The target is a bacterial organic hydroperoxide resistance transcriptional regulator, with this sequence: MEHHEHDGPEPLLNLDNQLCFAVYATEHAFQRAYKPLLAELGLTYPQYLAMMVLWEGKPLTVNELGRRLGLDSGTLSPLLKRLEAAGYIRRQRGREDERRVDLALTEKGRAAQAKARNVAAAIALKTGCSLDQAQSLLSELNALRKRLLAPAG

The starting design is a 92-residue minibinder: SKKFKSEELLKLFQDEDFYNNLMKLVKEYLKNPKAGEYGLFAFKNFIVETEDLEVLDKLINKLKSAKNVDEAKEYYKEFKKEYGEEIKKKAQ

Predicted starting complex, target first:
């Protein structure tokens, strides 16, 4: 079914003019760039993001990790199970509240942080950004995310 | 109380993989300072204690002042030796 009731909207419908696609394609480009670098750690990109939160060093629960990453339990549970099976983390239910699941790094998980510095640096170089450009992009993307997630009103 | 991290940082400076990767980043910085700065920033700021960042800042700023990688390697050796001597004095 063809629909052409609207006046000349083709520039607005061009995929290359769509902000949402630019973000989508950029995220995929990051995943592709990270993949060979993360192979040395045995991590996928989502697992790497989870490890970055754990490397911050503060006590962390599964629920807090999910909030930080914007991931629901259906995505997070299998990811954490694989990280635990690979020996990077340990999960432990709270003694007083079994709904609380605490996360801790193992020795292997802590040791992987050293290699992660190299991954972060390599990706930074691959972007070709100056420090100022990278900080500006980060600020604008964070602001956009907050606006898109804000309640209607 | 705050844990003193100097012995852990000294071990890091003695690690061959850390050294080799840092020298590669310095080499890239010397070729293209704008993009290299972001690489060094990412390397330095990947989740370390504030006191570790200050020592790392001193080291990286010294390395960035080198004319070439060979000079940066000499600066690294000197910095590591001086830092190691500092740590030995504090342990006594």
């Amino acid at each position: 079914m063809e629909h052409h009731e609207h006046d000349g909207p083709e520039p607005l419908l061009n995929l290359d003019n769509q902000l949402c696609f630019a973000v989508y394609a950029t995220e995929h480009a990051f995943q592709r760039a990270y993949k060979p670098l993360l192979a040395e750690l045995g991590l996928t990109y989502p697992q790497y993001l989870a490890m970055m939160v754990l490397w911050e060093g503060k006590p962390l629960t599964v629920n807090e990790l999910g909030r930080r990453l914007g991931l629901d339990s259906g995505t997070l549970s299998p990811l954490l199970k694989r990280l635990e099976a690979a020996g990077y983390i340990r999960r432990q239910r709270g003694r007083e509240d079994e709904r609380r699941v605490d996360l801790a790094l193992t020795e292997k998980g802590r040791a992987a942080q050293a290699k992660a510095r190299n991954v972060a640096a390599a990706i930074a170089l691959k972007t070709g950004c100056s420090l100022d450009q990278a900080q500006s992009l980060l600020s604008e993307l964070n602001a956009l995310r907050k606006r898109l997630l804000a309640p209607a009103g | 109380s705050k844990k003193f991290k100097s012995e852990e940082l000294l071990k890091l400076f003695q690690d061959e993989d850390f050294y080799n990767n840092l020298m590669k980043l310095v080499k890239e910085y010397l070729k293209n300072p704008k993009a290299g700065e972001y690489g060094l920033f990412a390397f330095k700021n990947f989740i370390v204690e504030t006191e570790d960042l200050e020592v790392l800042d001193k080291l990286i700023n010294k390395l960035k002042s080198a004319k070439n990688v060979d000079e940066a390697k000499e600066y690294y050796k000197e910095f590591k030796k001086e830092y190691g001597e500092e740590i030995k004095k504090k342990a006594q």

The site is mostly helical. Target Ala120, Ala121, Ala124 and Leu125 form a nonpolar strip, with polar Gln113, Arg117 and Asn118 toward one end and Leu131 at the other. The binder's second and third helices lie against this surface, while its loop residue Phe46 reaches target Met52 and Trp55.

All structures and outcomes here are computed, with nothing measured in a laboratory. Each variant is made from, and compared with, the best design so far, called the parent.

## Variant 1

Is it worth changing binder Glu28 to Leu, Tyr38 to Asn and Phe43 to Tyr?

Result: Probably not; binding is predicted to fall sharply, so the parent stays. In the parent, Glu28 rests on target Leu125, Tyr38 on target Ala124, Leu131 and Ala134, and Phe43 on target Arg117 and Ala121. The variant cannot be placed reliably. Added polarity at two packing positions may be responsible, but no edit is isolated.

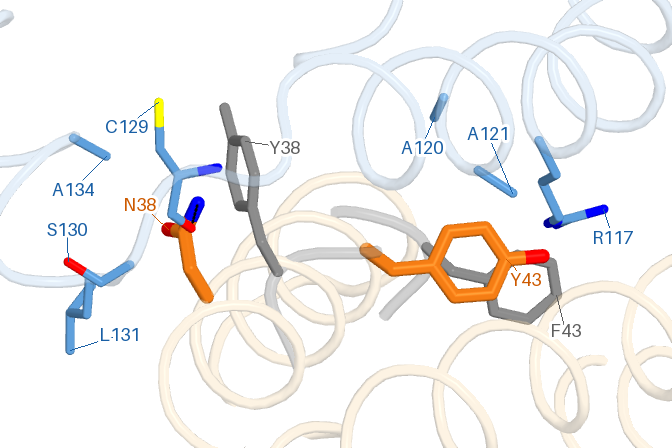
Binder Tyr38 to Asn and Phe43 to Tyr, with old side chains in gray, new ones in orange, and target residues including Arg117, Ala121 and Leu131 in blue. These views use one predicted model apiece and draw its polar contacts as dashes; only those that persist from model to model count as bonds in the text.

## Variant 2

Is binder Phe18 to Tyr any cause for concern?

Result: No, it is predicted to enhance binding, and it is carried forward. Phe18, in the second helix, has no consistent partner, whereas Tyr18 lies against target Arg117. Binder Ala42 meanwhile eases off target Ala120. A ring with a polar hydroxyl plausibly suits arginine, which combines a hydrocarbon stem with a charged tip.

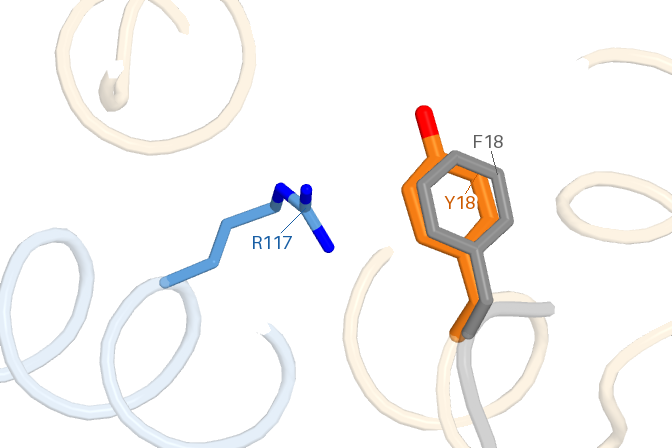
Binder Phe18 to Tyr, with target Arg117.

## Variant 3

Is complex formation favoured or disfavoured by binder Ala35 to Leu and Phe41 to Trp?

Result: Strongly disfavoured in the prediction, and neither edit is kept. In the parent's third helix, Ala35 grazes target Leu125, Gly128 and Cys129, and Phe41 meets target Leu131. No dependable complex emerges for the variant. Both edits add bulk, so either could crowd this end of the site.

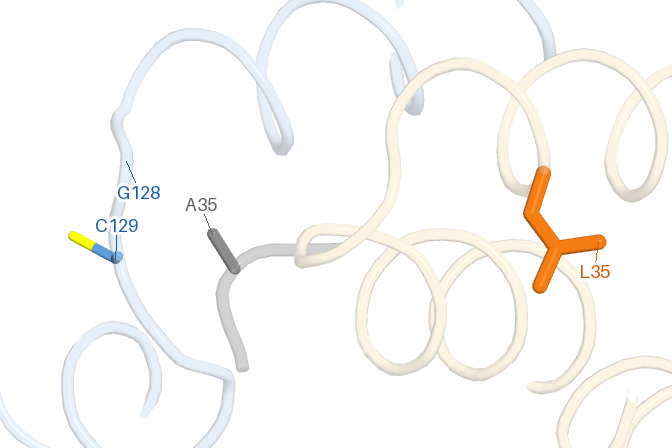
Binder Ala35 to Leu, overlaid on the parent's pose, with target Gly128 and Cys129.

## Variant 4

How do binder Ala42 to Phe and Phe43 to Asn alter recognition of the target?

Result: Predicted recognition worsens greatly, and the parent stands. Ala42 lightly touches target Ala120, Ala121 and Ala124, while Phe43 covers target Arg117 and Ala121. The new arrangement is too uncertain to read. A ring at 42 may hold the helices apart, or polar Asn43 may fail to replace the lost aromatic surface.

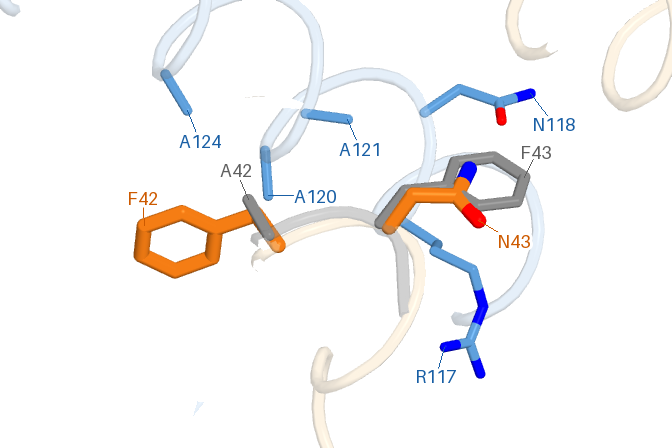
Binder Ala42 to Phe and Phe43 to Asn, with target Arg117, Ala120, Ala121 and Ala124.

## Variant 5

Are binder Asp17 to Asn and Tyr38 to Val worth making?

Result: Probably not; a large loss of binding is predicted, and both are dropped. Asp17 has no regular contact in the parent, but Tyr38 spans target Ala124, Leu131 and Ala134. Valine's shorter reach is a reasonable suspect, although the paired edits and the lack of a trustworthy pose leave this unsettled.

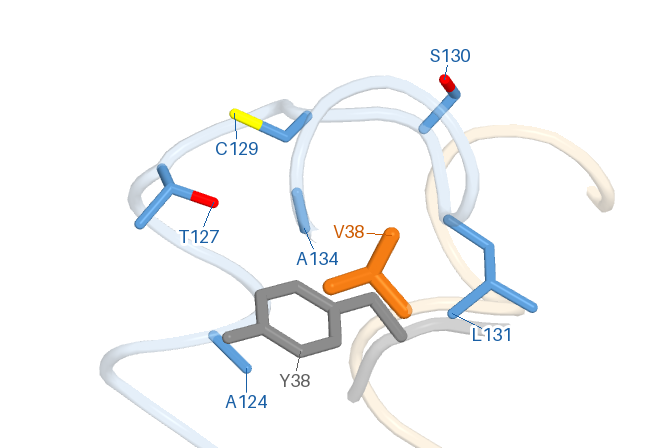
Binder Tyr38 to Val, with target Ala124, Leu131 and Ala134.

## Variant 6

Should binder Asp17 to Leu, Tyr18 to Arg and Phe43 to Trp raise concern?

Result: Yes, binding is predicted to worsen severely, so the parent remains. Binder Tyr18 and Phe43 both lean on target Arg117 beforehand, and the variant has no convincing placement. Arg18 could repel that positive residue, and Trp43 could be too large beside it. Leu17 also removes a negative charge from the binder.

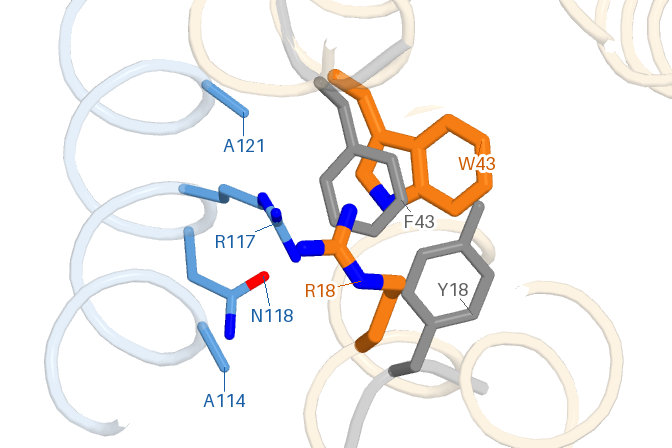
Binder Phe43 to Trp and Tyr18 to Arg, with target Ala114, Arg117, Asn118 and Ala121.

## Variant 7

Do binder Lys5 to Ala, Ala35 to Ile and Ile47 to Pro favour or disfavour the complex?

Result: They are predicted to disfavour it heavily, and the variant is set aside. In the parent, Lys5 has no lasting contact, Ala35 skims target Leu125, Gly128 and Cys129, and Ile47 touches target Trp55 while its backbone hydrogen-bonds to target Gln113. Crowding at 35 or a reshaped loop at 47 could matter, but there is no reliable structure to distinguish them.

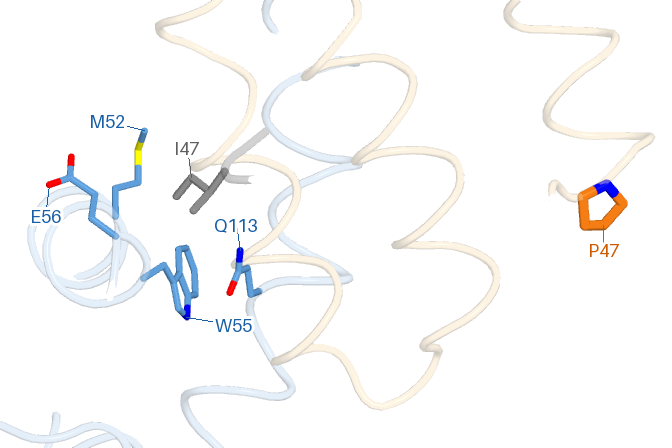
Binder Ile47 to Pro, overlaid on the parent's pose, with target Met52, Trp55, Glu56 and Gln113.

## Variant 8

What happens to recognition with binder Asp17 to Leu, Glu37 to Leu and Ala42 to Ile?

Result: It is predicted to become much worse, and the parent is retained. Glu37 originally lies against target Leu131, and Ala42 sits just off the target's alanine strip. The variant's position is uncertain, so contacts cannot explain the loss. All three edits add hydrophobicity, which evidently does not ensure a better fit.

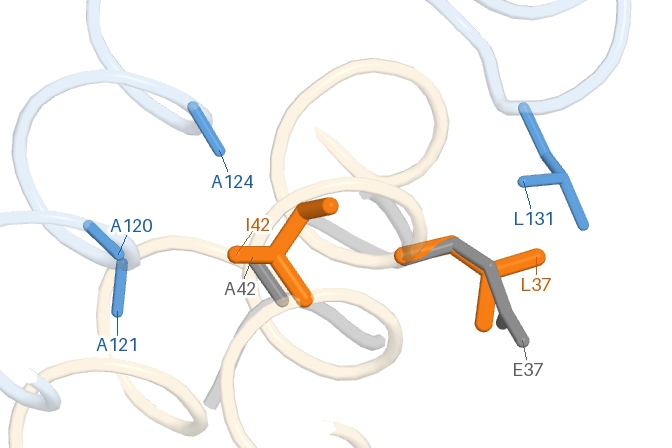
Binder Ala42 to Ile and Glu37 to Leu, with target Ala120, Ala121, Ala124 and Leu131.

## Variant 9

Would binder Glu28 to Ala, Gly39 to Ala and Ile47 to Pro be worthwhile?

Result: Probably, yes. A gain in binding is predicted, and all three enter the parent. Ala28 keeps its contact with target Leu125, and Ala39 now presses on that leucine, which glycine only brushed. Pro47 stays on target Trp55, though the backbone hydrogen bond to target Gln113 disappears. Binder Ala42 regains target Ala120.

Alanine favours helices and offers a small nonpolar surface, which may suit target Leu125, but the credit belongs to the set. Because proline is accommodated here, suspicion in variant 7 shifts toward binder Ile35.

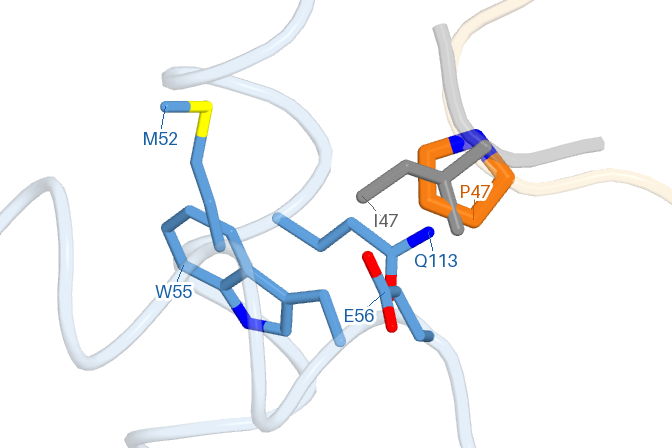
Binder Ile47 to Pro, with target Met52, Trp55, Glu56 and Gln113.

## Variant 10

Is there reason to worry about binder Leu12 to Asp?

Result: Yes, binding is predicted to worsen, and the parent is unchanged. Leu12, in the first helix, grazes target Arg117, and Asp12 makes only glancing contact with target Ala114 and Arg117. Binder Tyr38 gains target Ser130, but binder Tyr18 and Ala42 lose target Arg117 and Ala120, respectively. The new charge seems to gain too little here to offset the lost packing.

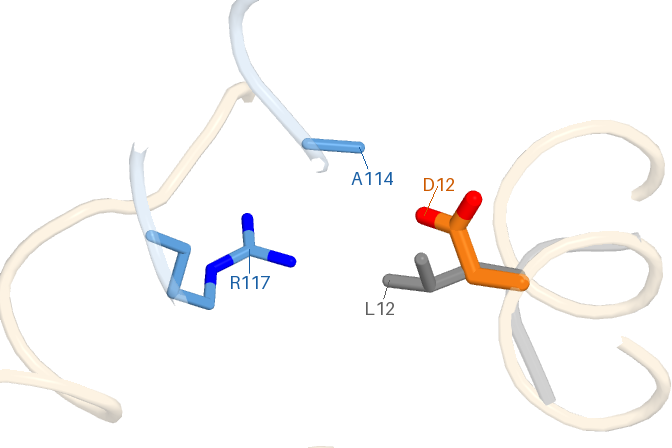
Binder Leu12 to Asp, with the parent overlaid on the new pose beside target Ala114 and Arg117.

## Variant 11

Is association favoured or disfavoured by binder Asp17 to Thr, Lys34 to Leu, Glu37 to Asp and Tyr38 to Met?

Result: It is predicted to be strongly disfavoured, and none is kept. In the parent, Lys34 meets target Ser130, Glu37 meets target Leu131, and Tyr38 covers target Ala124, Cys129, Leu131 and Ala134. The variant yields no credible pose. Disturbing this cluster is a likely cause, and the Tyr38 ring is again removed, though never alone.

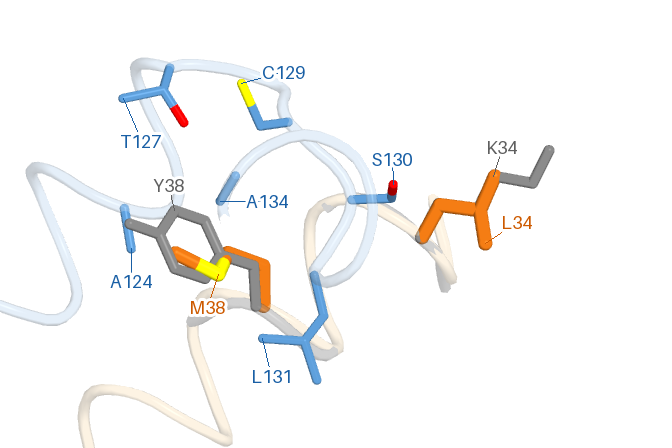
Binder Tyr38 to Met and Lys34 to Leu, with target Ala124, Cys129, Ser130, Leu131 and Ala134.

## Variant 12

How does recognition respond to binder Ala42 to Val and Asp52 to Glu?

Result: Predicted recognition improves, making this the new parent. Where Ala42 rested on target Ala120, Val42 also reaches target Ala121 and Ala124. Binder position 52 has no steady partner before or after. Elsewhere, binder Asp17 gains a hydrogen bond to target Asn118, binder Ala35 and Tyr38 pick up target Gly128 and Ser130, respectively, and binder Glu37 leaves target Leu131.

Valine may fill the shallow space over the alanines, although its effect is not isolated. Larger Ile and Phe might overfill it, but they too came with other edits.

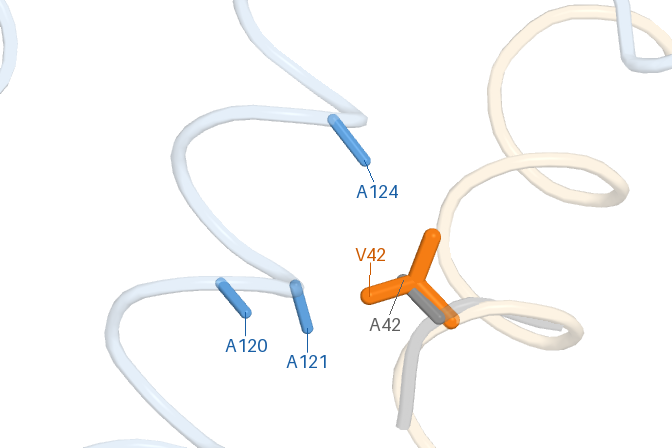
Binder Ala42 to Val, with target Ala120, Ala121 and Ala124.

## Variant 13

Is it worth combining binder Asp17 to Leu with Asn21 to Thr?

Result: Probably not; predicted binding drops steeply, and the pair is discarded. Both positions face target Asn118 from the second helix. Leu17 trades aspartate's hydrogen bond for simple packing, while Thr21 keeps asparagine's packing and adds a hydrogen bond. This exchange does not explain so large a loss, though leucine may be a poor match for such a polar neighbour.

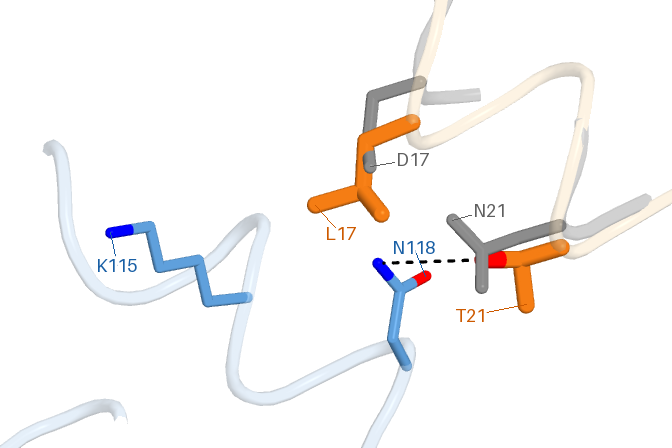
Binder Asp17 to Leu and Asn21 to Thr, with target Lys115 and Asn118.

## Variant 14

Does binder Phe43 to Ile give grounds for concern?

Result: Yes, binding is predicted to be far weaker, so Phe43 stays. Isoleucine still touches target Arg117 and Ala121, but binder Asp17 loses its hydrogen bond to target Asn118, and binder Tyr38 leaves target Ser130. This single edit suggests that hydrophobicity is not enough at 43. The flat ring may seat the helix in a way a branched side chain cannot.

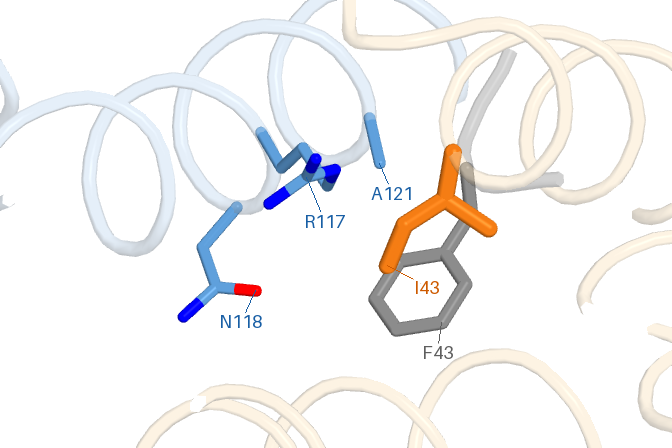
Binder Phe43 to Ile, with target Arg117, Asn118 and Ala121.

## Variant 15

Do binder Phe41 to Tyr and Lys80 to Val favour or disfavour complex formation?

Result: Neither; predicted formation is about the same, and the parent stays. Tyr41 lies on target Leu131 as phenylalanine does, presumably because the shared ring supplies the contact. Binder position 80, in the fifth helix, makes no consistent contact with either side chain.

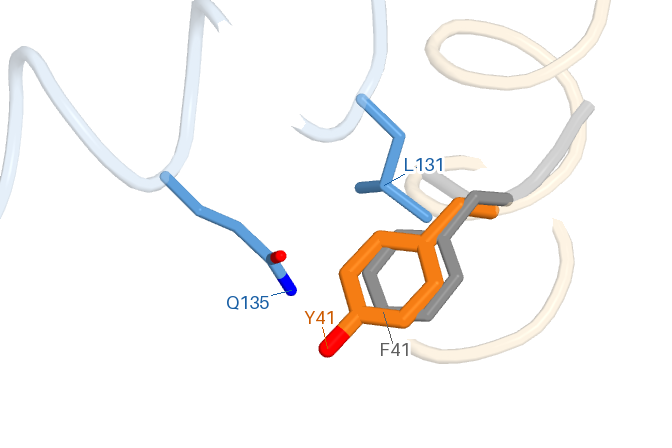
Binder Phe41 to Tyr, with target Leu131 and Gln135.

## Variant 16

How do binder Glu8 to Lys, Leu12 to Asp, Val48 to Gly and Glu49 to Pro alter recognition?

Result: Recognition is predicted to improve, and all four are carried forward. Previously, these positions offered only Leu12's light touch on target Arg117. Now Lys8 hydrogen-bonds to target Gln113, and Asp12 rests on target Ala114. In the loop, Gly48 forms a backbone-to-backbone hydrogen bond with target Trp55, which Pro49 brushes.

Binder Tyr18 shifts from target Arg117 to Ala114, binder Phe43 gains a backbone hydrogen bond to target Arg117, and binder Phe46 reaches target Tyr48. Binder Asp17 loses its bond to target Asn118, and binder Lys34 leaves target Ser130.

Glycine's backbone freedom may let the loop approach more closely, but no edit can be singled out. Asp12, unfavourable alone in variant 10, may either suit these new surroundings or be outweighed by its companions.

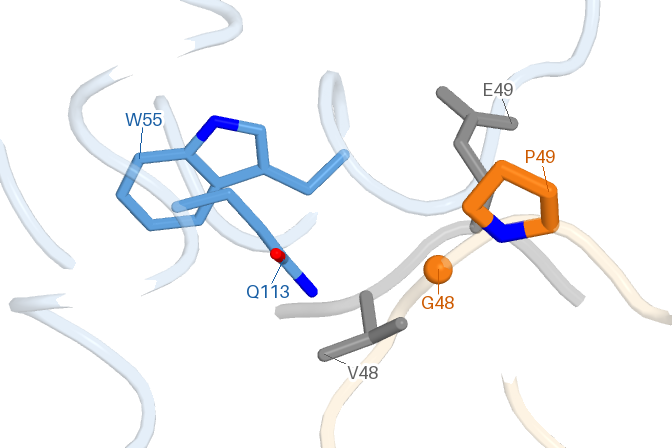
Binder Val48 to Gly and Glu49 to Pro, with the parent overlaid on the new pose beside target Trp55 and Gln113.

## Variant 17

Is binder Phe41 to Tyr worth making on its own?

Result: Not for binding; little or no change is expected, and Phe41 is retained. Either ring sits against target Leu131. In agreement with variant 15, the hydroxyl appears to be tolerated without adding anything useful.

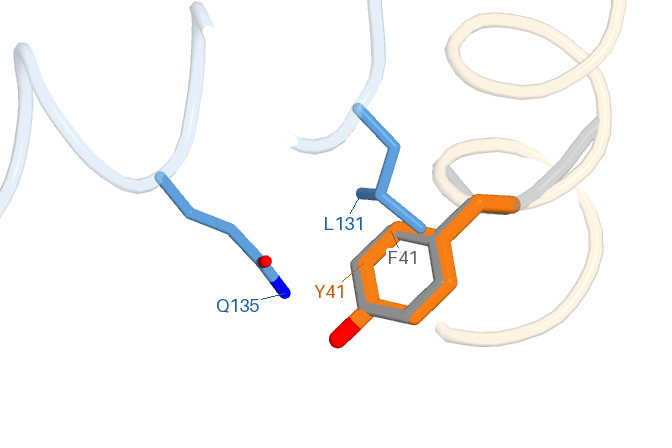
Binder Phe41 to Tyr, beside target Leu131 and Gln135.

## Variant 18

Should binder Lys90 to Leu be a worry?

Result: No, it seems to leave predicted binding alone, and the parent stands. Neither side chain engages the target from this position in the fifth helix. A backbone hydrogen bond appears between binder Lys44 and target Arg117, without an evident benefit.

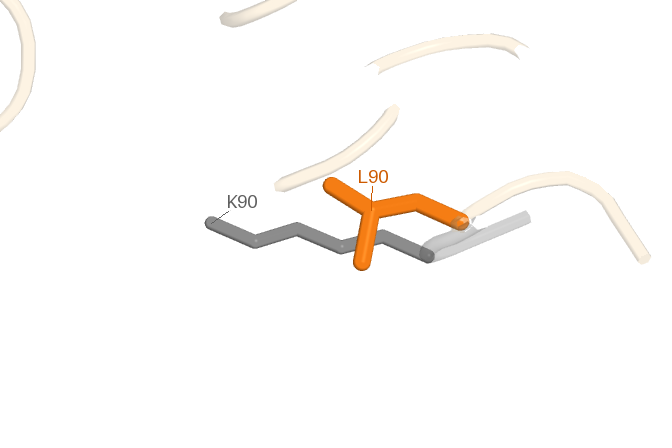
Binder Lys90 to Leu, with no target residue near enough to be drawn.

## The resulting design

The best design is variant 16, which also carries the edits of variants 2, 9 and 12. Its modelled interface is confident, and it is predicted to bind far better than the start.

Its sequence is: SKKFKSEKLLKDFQDEDYYNNLMKLVKAYLKNPKAGEYALFVFKNFPGPTEELEVLDKLINKLKSAKNVDEAKEYYKEFKKEYGEEIKKKAQ

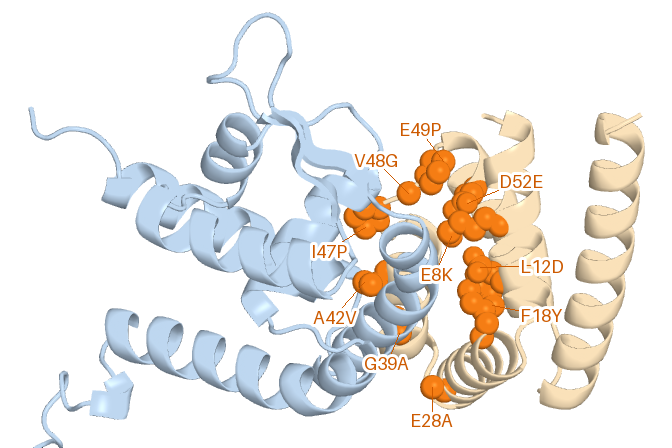
The whole final complex, with the target in pale blue, the binder in pale orange and side chains that differ from the start as orange spheres.

## What this target wants

The predictions favour compact nonpolar side chains along the target's central strip: binder Val42 over target Ala120, Ala121 and Ala124, and binder Ala28 and Ala39 against target Leu125. Aromatic rings flank them. Binder Phe43 on target Arg117 and Ala121, and binder Tyr18 near target Ala114 and Arg117, are each supported by a single-edit comparison. Binder Tyr38 covers the patch around target Leu131, where either Phe or Tyr serves at binder position 41.

At the other end, binder Phe46, which is never varied, nestles among target residues including Tyr48, Met52, Trp55 and Arg117. The favoured loop continues with Pro47, Gly48 and Pro49, and in the final model its backbone hydrogen-bonds to target Gln113 and Trp55. Polar binder residues meet polar partners, Lys8 at target Gln113 and Asn21 at target Asn118.

The predictions argue most directly against trading the binder's Phe43 ring for isoleucine. On the weaker evidence of combined edits, they also discourage replacing binder Tyr38 or Asp17, enlarging binder Ala35, or going bulkier than valine at binder position 42.